Mutational analysis of a minibinder against a Copia-like retrotransposable element

The target was a Copia-like retrotransposable element protein, possibly a single domain of it.

Target sequence: MPHSKTEVILTGIDNWDDWQKFVASLIDIDIWEAIKPTNRTQVLLRKPRRPQVSDFNANAQTEVNLSASQVNAFRLARDNWKDSSKEYEQQKTNLVKAKSVIICHVDERLGRYLDQDHDLPAGLTVYL

Starting binder sequence: SALERELRERVERGETVRVPVRPADADPDDLDGVRYAVVELDSGSGRALLVYFWYLDELNIIAIGVVDSVREAADVIESLR

In silico complex, binder last:
Amino acid sequence: MPHSKTEVILTGIDNWDDWQKFVASLIDIDIWEAIKPTNRTQVLLRKPRRPQVSDFNANAQTEVNLSASQVNAFRLARDNWKDSSKEYEQQKTNLVKAKSVIICHVDERLGRYLDQDHDLPAGLTVYL
Amino acid sequence: SALERELRERVERGETVRVPVRPADADPDDLDGVRYAVVELDSGSGRALLVYFWYLDELNIIAIGVVDSVREAADVIESLR
């Protein structure tokens, strides 16, 4: 069983098992469990939708047009949205860190697939 | 599956296969989801390298991994659809 903290550069299938253990030790566990190819145990959060006053009264333009109970419901939803937004932003930070770890530990041949300078949809959506 | 059969035929010819994941009728202005996957086969081990490109809101997420077979690669890709 590998105990090494030695850096592993992914060159292909032959060193995948060692590489995945290495990078998984550097990546937030919830992130890794959401992005790995198989046996995922996590799901990435989606950007939470900001609640609107109109969700609670279709004719309301501002909070002042809501009943007291509607104001309470709106404010609770907004507080929940703030908490969810904080979690989502933390996930974004962790995803950026994970991307950096992965890109820095992949050899040049595989790095061509990971090159973000080629804009992810450029070769796919234009020419299908 | 049809995808597994297609992948097997192409990778046995030594091809790196680009598989569209996003539906053809998807809104071109909505970039969300997985666009395509790249599959490389190692004929010696029967394992495959899988790379897919995942758009999540404003982020591009690149996932890379090794699966034990072309069937598993097809299963992963179908799960992204």

All structures were computer models, and all effects on binding were predicted from them rather than measured.

In trial 1, incorporating S45L/I64Y into the binder was predicted to reduce affinity sharply. Binder loop residue S45 had grazed target I13, and I64, on strand 4, had packed against target L10. The variant could not be placed reliably. Tyrosine may have been too bulky at position 64, although neither mutation was tested alone.

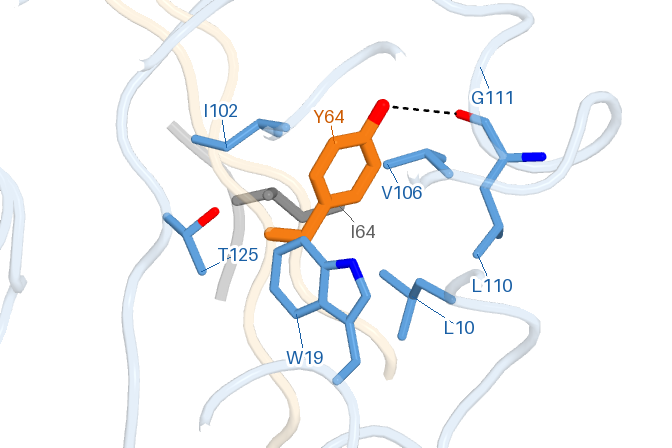
I64Y near target L10, W19 and I102, with the old side chain gray, the new one orange and target residues blue. In every panel, a dashed line is a polar contact in that particular model; the description keeps to bonds found in a majority of the models.

In trial 2, E40I/F53K made the binder a tighter predicted partner than the starting design. On strand 2, I40 gave up glutamate's salt bridge to target R109 and hydrogen bond to target Y113. On strand 3, K53 traded packing on target L120 for a salt bridge to target D117, plus packing and a backbone hydrogen bond at target L114. The binder shifted, gaining nonpolar contacts with target I35, P37 and L114 that plausibly helped offset the losses. This became the running best.

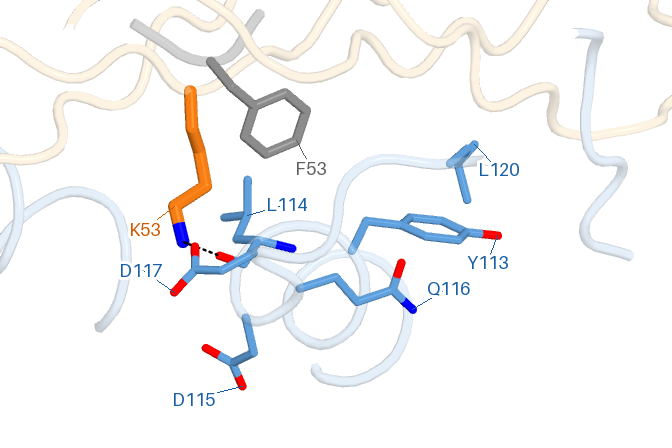
F53K with target L114, D117 and L120.

With Y36F/R47Q/A63I/L80K, in trial 3, the modelled complex seemed much more loosely bound. Phenylalanine lacked the hydroxyl of binder Y36, which had hydrogen-bonded to the target Q116 backbone, and isoleucine added bulk where A63 had skimmed target I35 and P37. Binder R47 had rested on target I13, while L80 had no stable partner. No dependable pose emerged to separate these effects.

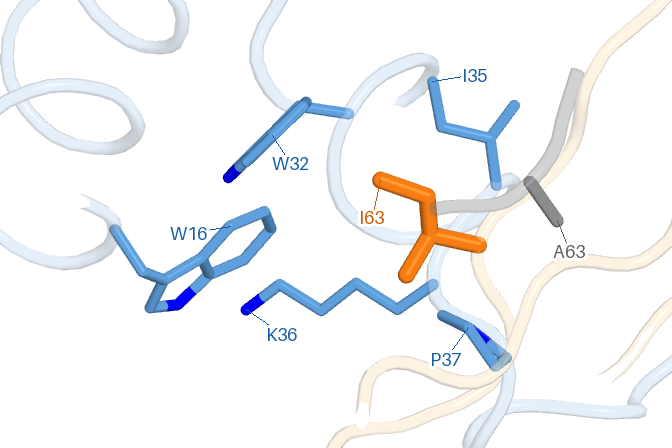
A63I laid onto the earlier design's pose, near target I35 and P37.

For the R18G/Y36F/Y52R/L80R variant of trial 4, the interface was predicted to bind about as well as the running best. Glycine removed binder R18's contacts with target Q116, L120 and Y127, and F36 lost its hydrogen bond. Binder R52 stayed on target P37, and R80 remained free. In a shifted pose, binder V21 and the R22 backbone engaged target V126, perhaps compensating. The mutations were not kept.

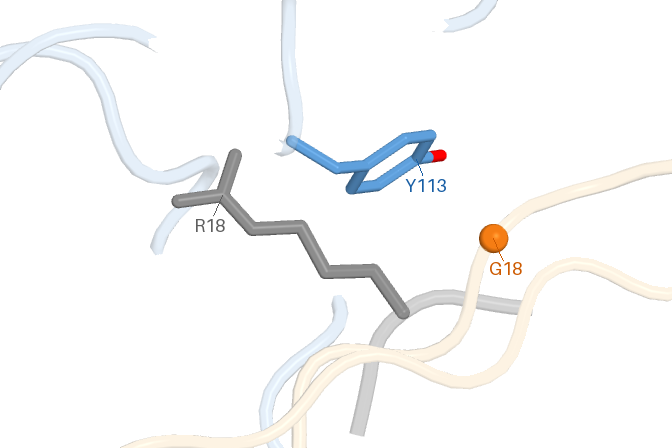
R18G near target Y113, with the old binder laid onto the new pose.

In trial 5, incorporating R35L/L59I was expected to lower affinity greatly. Binder L35 reached target L124, while I59, on strand 4, kept target K92 but exchanged L95 for V96. The binder moved, and its D57 lost a salt bridge to target R46 and a hydrogen bond to the target K47 backbone. Losing this polar anchor may have outweighed the new packing.

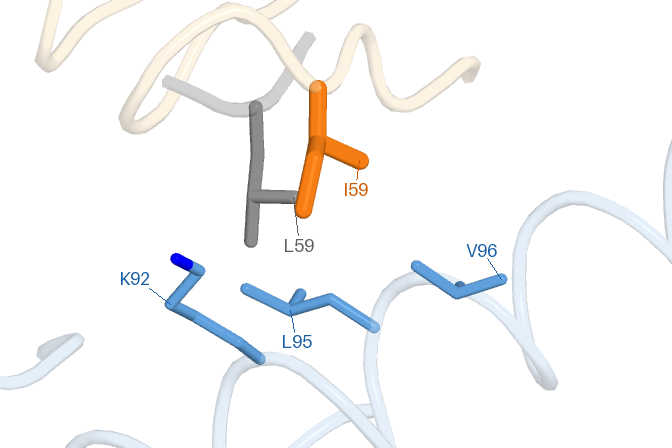
L59I with target K92, L95 and V96.

In trial 6, D42F/V67D gave a far looser predicted binder than the running best. Binder D42 had lain against target I13, near the like charge of target D14, and V67 had only brushed target T38. Removing the repulsion might have helped, but the variant had no reliable pose, and the contacts left the result unexplained.

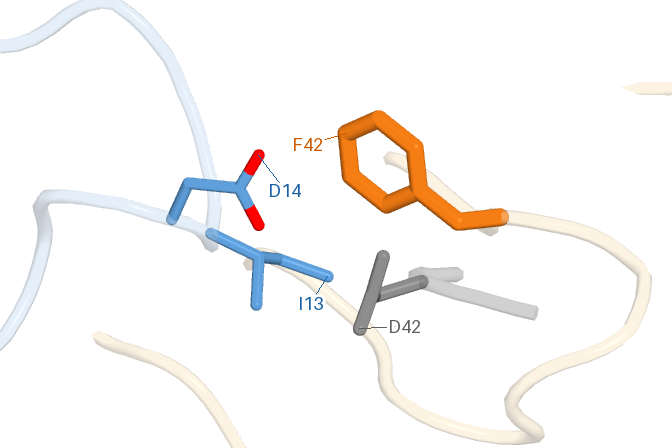
D42F with target I13 and D14.

With A48S/E58L/V76A/L80I, in trial 7, the computed complex seemed far more loosely bound. Leucine at binder loop position 58 abolished salt bridges to target K47 and K92, and the shorter A76, on helix 2, no longer reached target P37. Contacts at positions 48 and 80 were unchanged, so lost charge pairing and packing were the likelier causes.

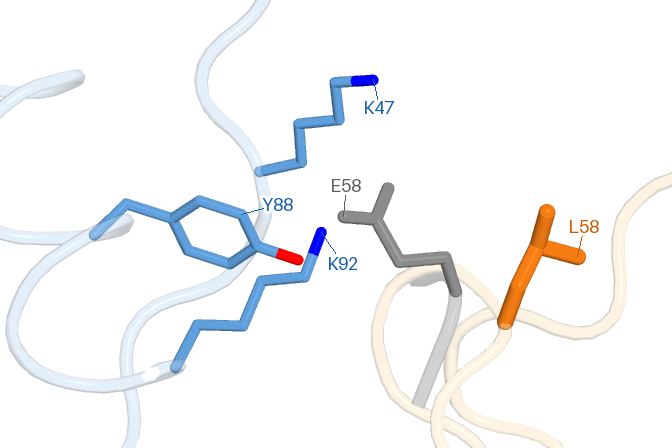
E58L with target K47, Y88 and K92.

For the R18T/R47W/L49T/L56Q variant of trial 8, predicted binding was much worse, with no trustworthy pose. On binder strand 3, L49 had packed against target I13, W16 and L110, L56 against target L44 and R46, and R47 against target I13. Binder R18 had hydrogen-bonded to target Q116 and Y127. Polar replacements for the leucines probably suited their largely nonpolar surroundings poorly.

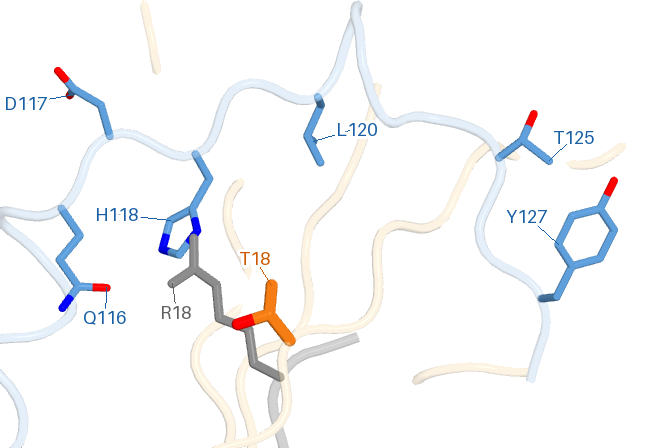
R18T with target Q116, L120 and Y127.

In trial 9, incorporating R10I/E15F was predicted to reduce affinity. On binder helix 1, I10 kept target V126 but lost L124, while loop residue F15 added target L128 to its contact with V126. Binder D57 also lost its salt bridge to target R46. The added hydrophobic surface apparently did not repay these losses.

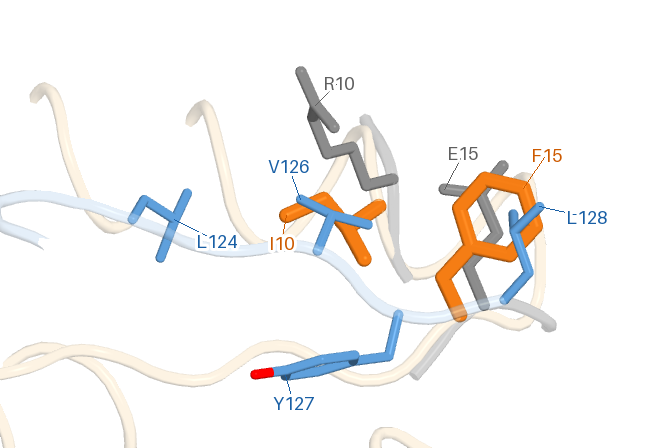
R10I/E15F with target L124, V126 and L128.

In trial 10, Y36V/L59N left the modelled binder neither appreciably tighter nor looser. Binder V36 lost the hydrogen bond to the target Q116 backbone. Binder N59 left target K92 but retained L95 and hydrogen-bonded to target Y88, suggesting that this site could accommodate an amide. The running best was unchanged.

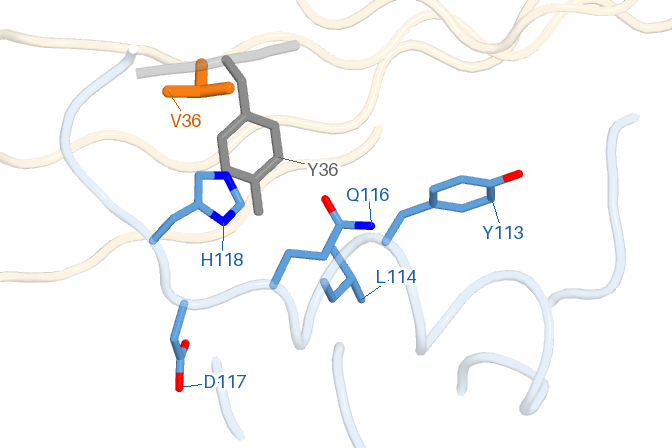
Y36V with target Q116, D117 and H118.

With R18E/P20R, in trial 11, the predicted complex seemed more tightly bound. On binder strand 1, R20 paired its backbone with target T125 and packed against target Y113, L120 and Y127. Binder E18 hydrogen-bonded to target Y113 and paired with the target Y127 backbone. Proline lacks a backbone NH, so replacing it may have eased strand pairing. Both mutations were carried forward.

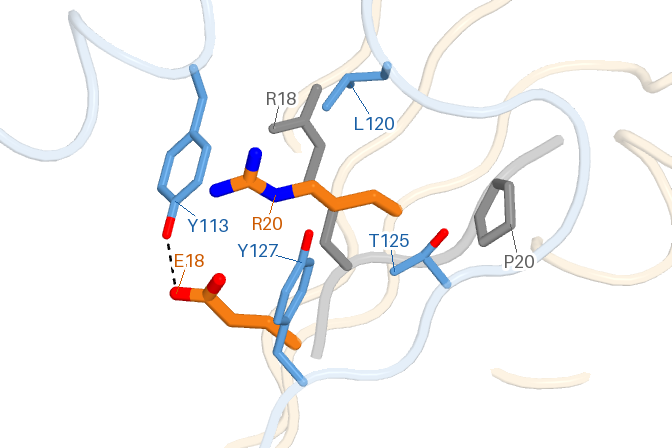
R18E/P20R near target Y113, T125 and Y127, with the old binder laid onto the new pose.

For the Y52V/N60T/A63G/L80F variant of trial 12, the interface was predicted to bind better. The smaller binder residues V52 and G63 stayed near target P37, T60 lost a hydrogen bond to target K99, and F80 lightly touched target P37 and L128. These local changes did not explain the gain. The binder may have settled more favorably, since its L3, R10 and V17 gained packing on target L124 or V126. This became the running best.

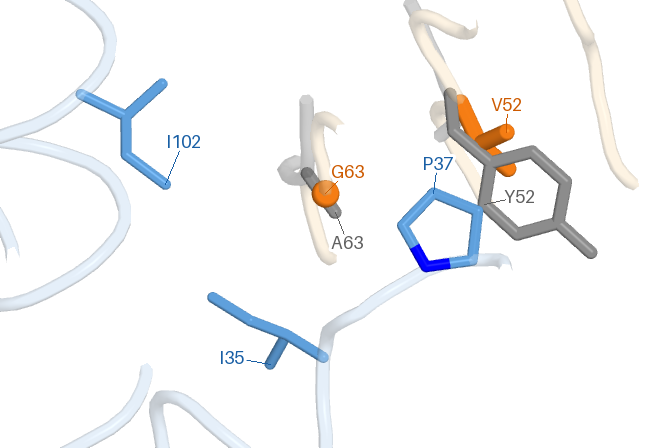
Y52V/A63G with target I35, P37 and I102.

In trial 13, incorporating A24L/I40L/V52P/Y55R lowered the computed affinity. Binder L24 gained packing on target Y127 and L128, L40 settled against target Y113, and R55 grazed target H118. However, binder D57 lost packing on target R46. Although P52 still met target P37, proline may have disturbed the backbone hydrogen bonding of strand 3.

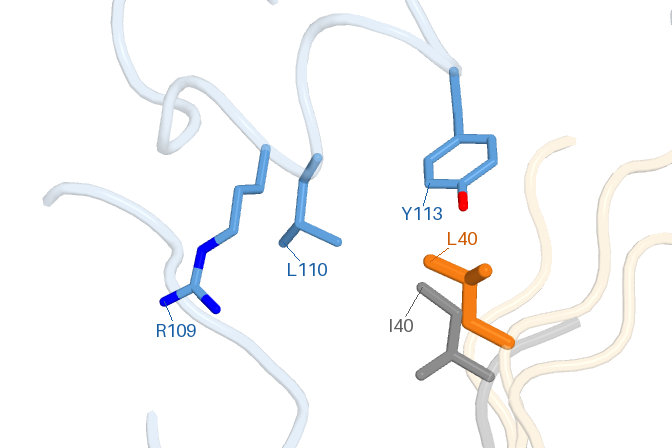
I40L with target R109, L110 and Y113.

In trial 14, R20M/R22I/V76E/E78Y was predicted to make the binder much looser than the running best. Binder R20 and R22 had paired with the backbone of target L124, V126 and L128. In the shifted pose their replacements made no lasting contact, nor did Y78. A new salt bridge from binder E76 to target R40 apparently could not replace the strand pairing.

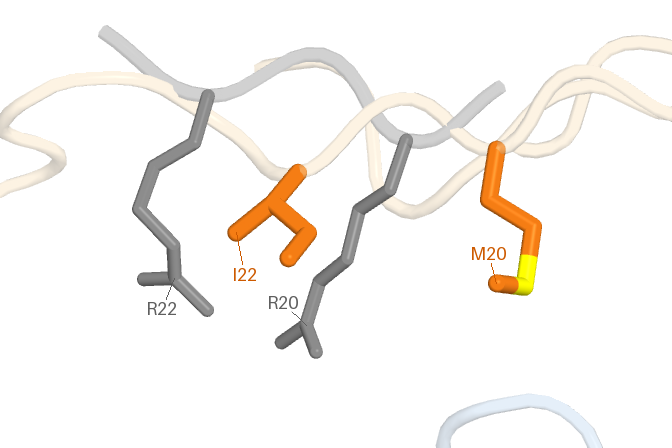
R20M/R22I, with the old binder laid onto the new pose and no target residue near enough to draw.

With L3W/R20Q/I62M/E78R, in trial 15, the modelled complex seemed about as tightly bound as before. Binder Q20 preserved the backbone bonds to target L124 and V126, suggesting that this pairing did not require arginine. Binder M62 added target I102, while W3 and R78 kept their predecessors' contacts. Packing on target W16 and L124 was lost by binder L49 and R10, respectively. The variant was not retained.

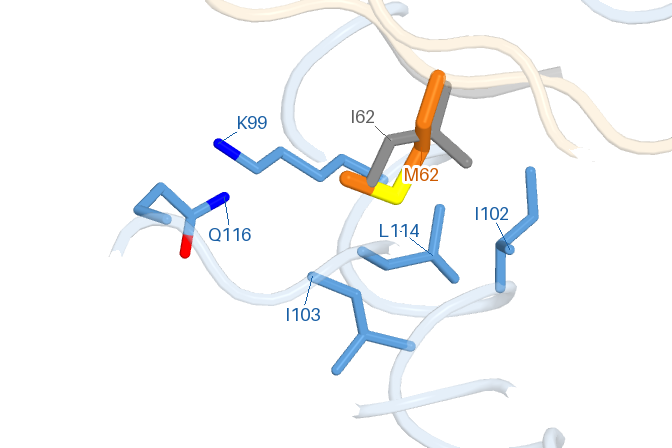
I62M with target K99, I102, I103 and L114.

For the A24W/R47E/I61M/I64M variant of trial 16, the interface was expected to bind worse. Binder W24 lost backbone pairing with target L128, while E47 packed against target I13. On strand 4, M61 exchanged target I35 for L44, and M64 exchanged target I102 for L114. Either the shortened pairing or the greater flexibility of methionine could have been responsible.

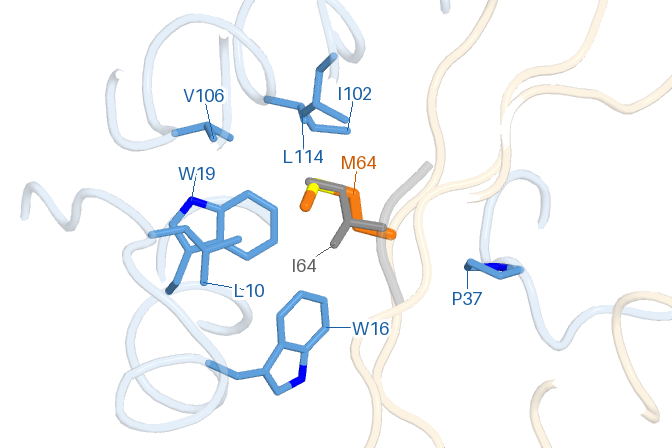
I64M with target L10, W16, W19, I102 and L114.

In trial 17, incorporating A48F/L50E/V52A/E58D was predicted to weaken affinity. Binder D58 formed a salt bridge with target K92, and F48 remained marginal to the interface. Target P37, however, now faced a charged E50 and a smaller A52, probably poorer partners for its nonpolar ring. The pose shifted, and binder L3 left target V126.

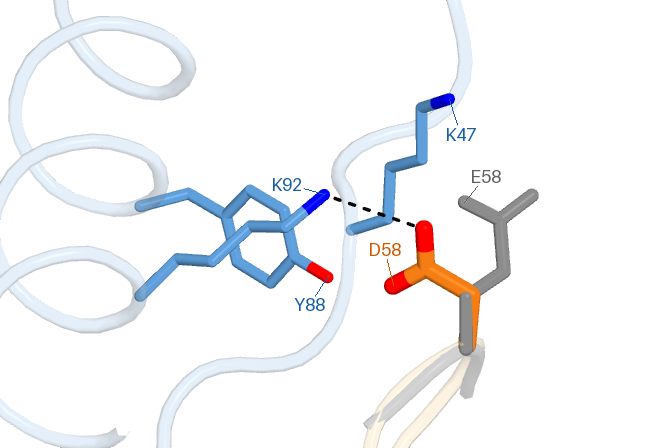
E58D with target K47, Y88 and K92.

In trial 18, S45E/I62F/V66A/D75L gave a looser computed binder than the running best. On strand 4, F62 added target I102, whereas A66 kept target W16 but lost I13. Binder E45 and L75 made little or no contact. Binder L3, V17 and R22 lost packing on the target's terminal strand, possibly because the altered bulk on strand 4 changed the fit.

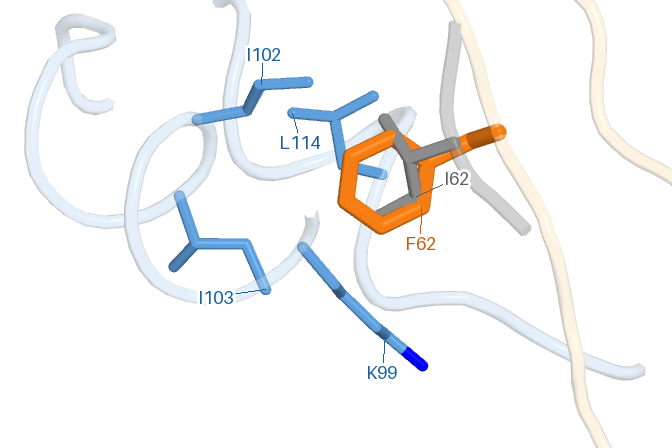
I62F with target K99, I102, I103 and L114.

With V38T/I62V/E78M/S79M, in trial 19, the predicted complex seemed more tightly bound. On binder helix 2, glancing contacts became firm packing, with M78 against target V126 and L128 and M79 against target R40. Binder V62 exchanged target I103 for I102, and T38 stayed on target Y113. Methionine plausibly suited the nonpolar terminal strand better than glutamate, although its effect was not isolated. All four mutations were kept.

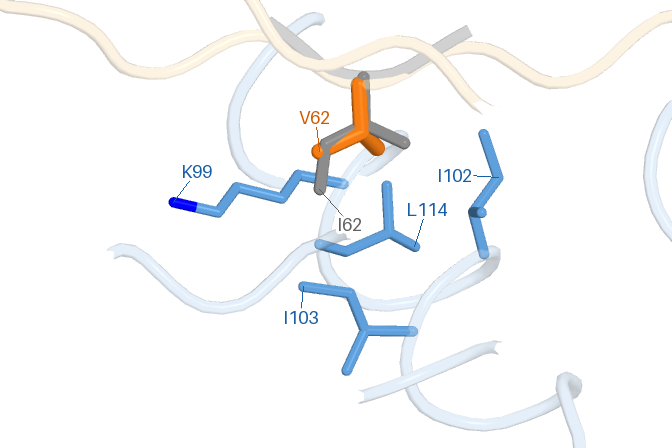
I62V with target K99, I102, I103 and L114.

The trial 19 design was the best overall and was predicted to bind far better than the start. It carried R18E/P20R/V38T/E40I/Y52V/F53K/N60T/I62V/A63G/E78M/S79M/L80F.

Final binder sequence: SALERELRERVERGETVEVRVRPADADPDDLDGVRYATVILDSGSGRALLVVKWYLDELTIVGIGVVDSVREAADVIMMFR

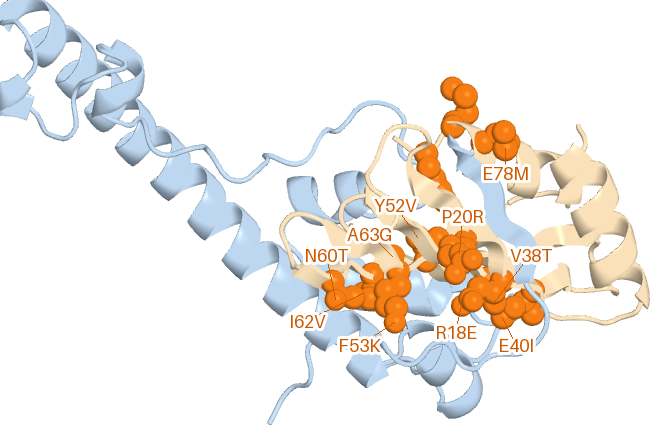
The final complex, with the target pale blue, the binder pale orange and side chains differing from the start as orange spheres.

Overall, the predictions favored a binder whose positions 18, 20, 22 and 24 paired through the backbone with target L124, V126 and L128, while nonpolar side chains at binder positions 3, 17, 19, 21 and 78 covered the same segment. They also favored aliphatic residues on the binder's sheet: L49, I64 and V66 against the patch around target W16, V51 and V62 against target L114, and L50, V52 and I61 against target P37 or I35. Acidic binder loop residues D32 and D57 complemented target R46, with D57 also holding the target K47 backbone.

The predictions disfavored variants that broke the strand pairing or loosened the D57 anchor, put proline into strand 3, made binder positions 49, 50 or 56 polar, placed aromatic rings at 62 or 64, or trimmed 66 or 76 to alanine. Because every trial combined mutations, these preferences for individual positions remained inferences.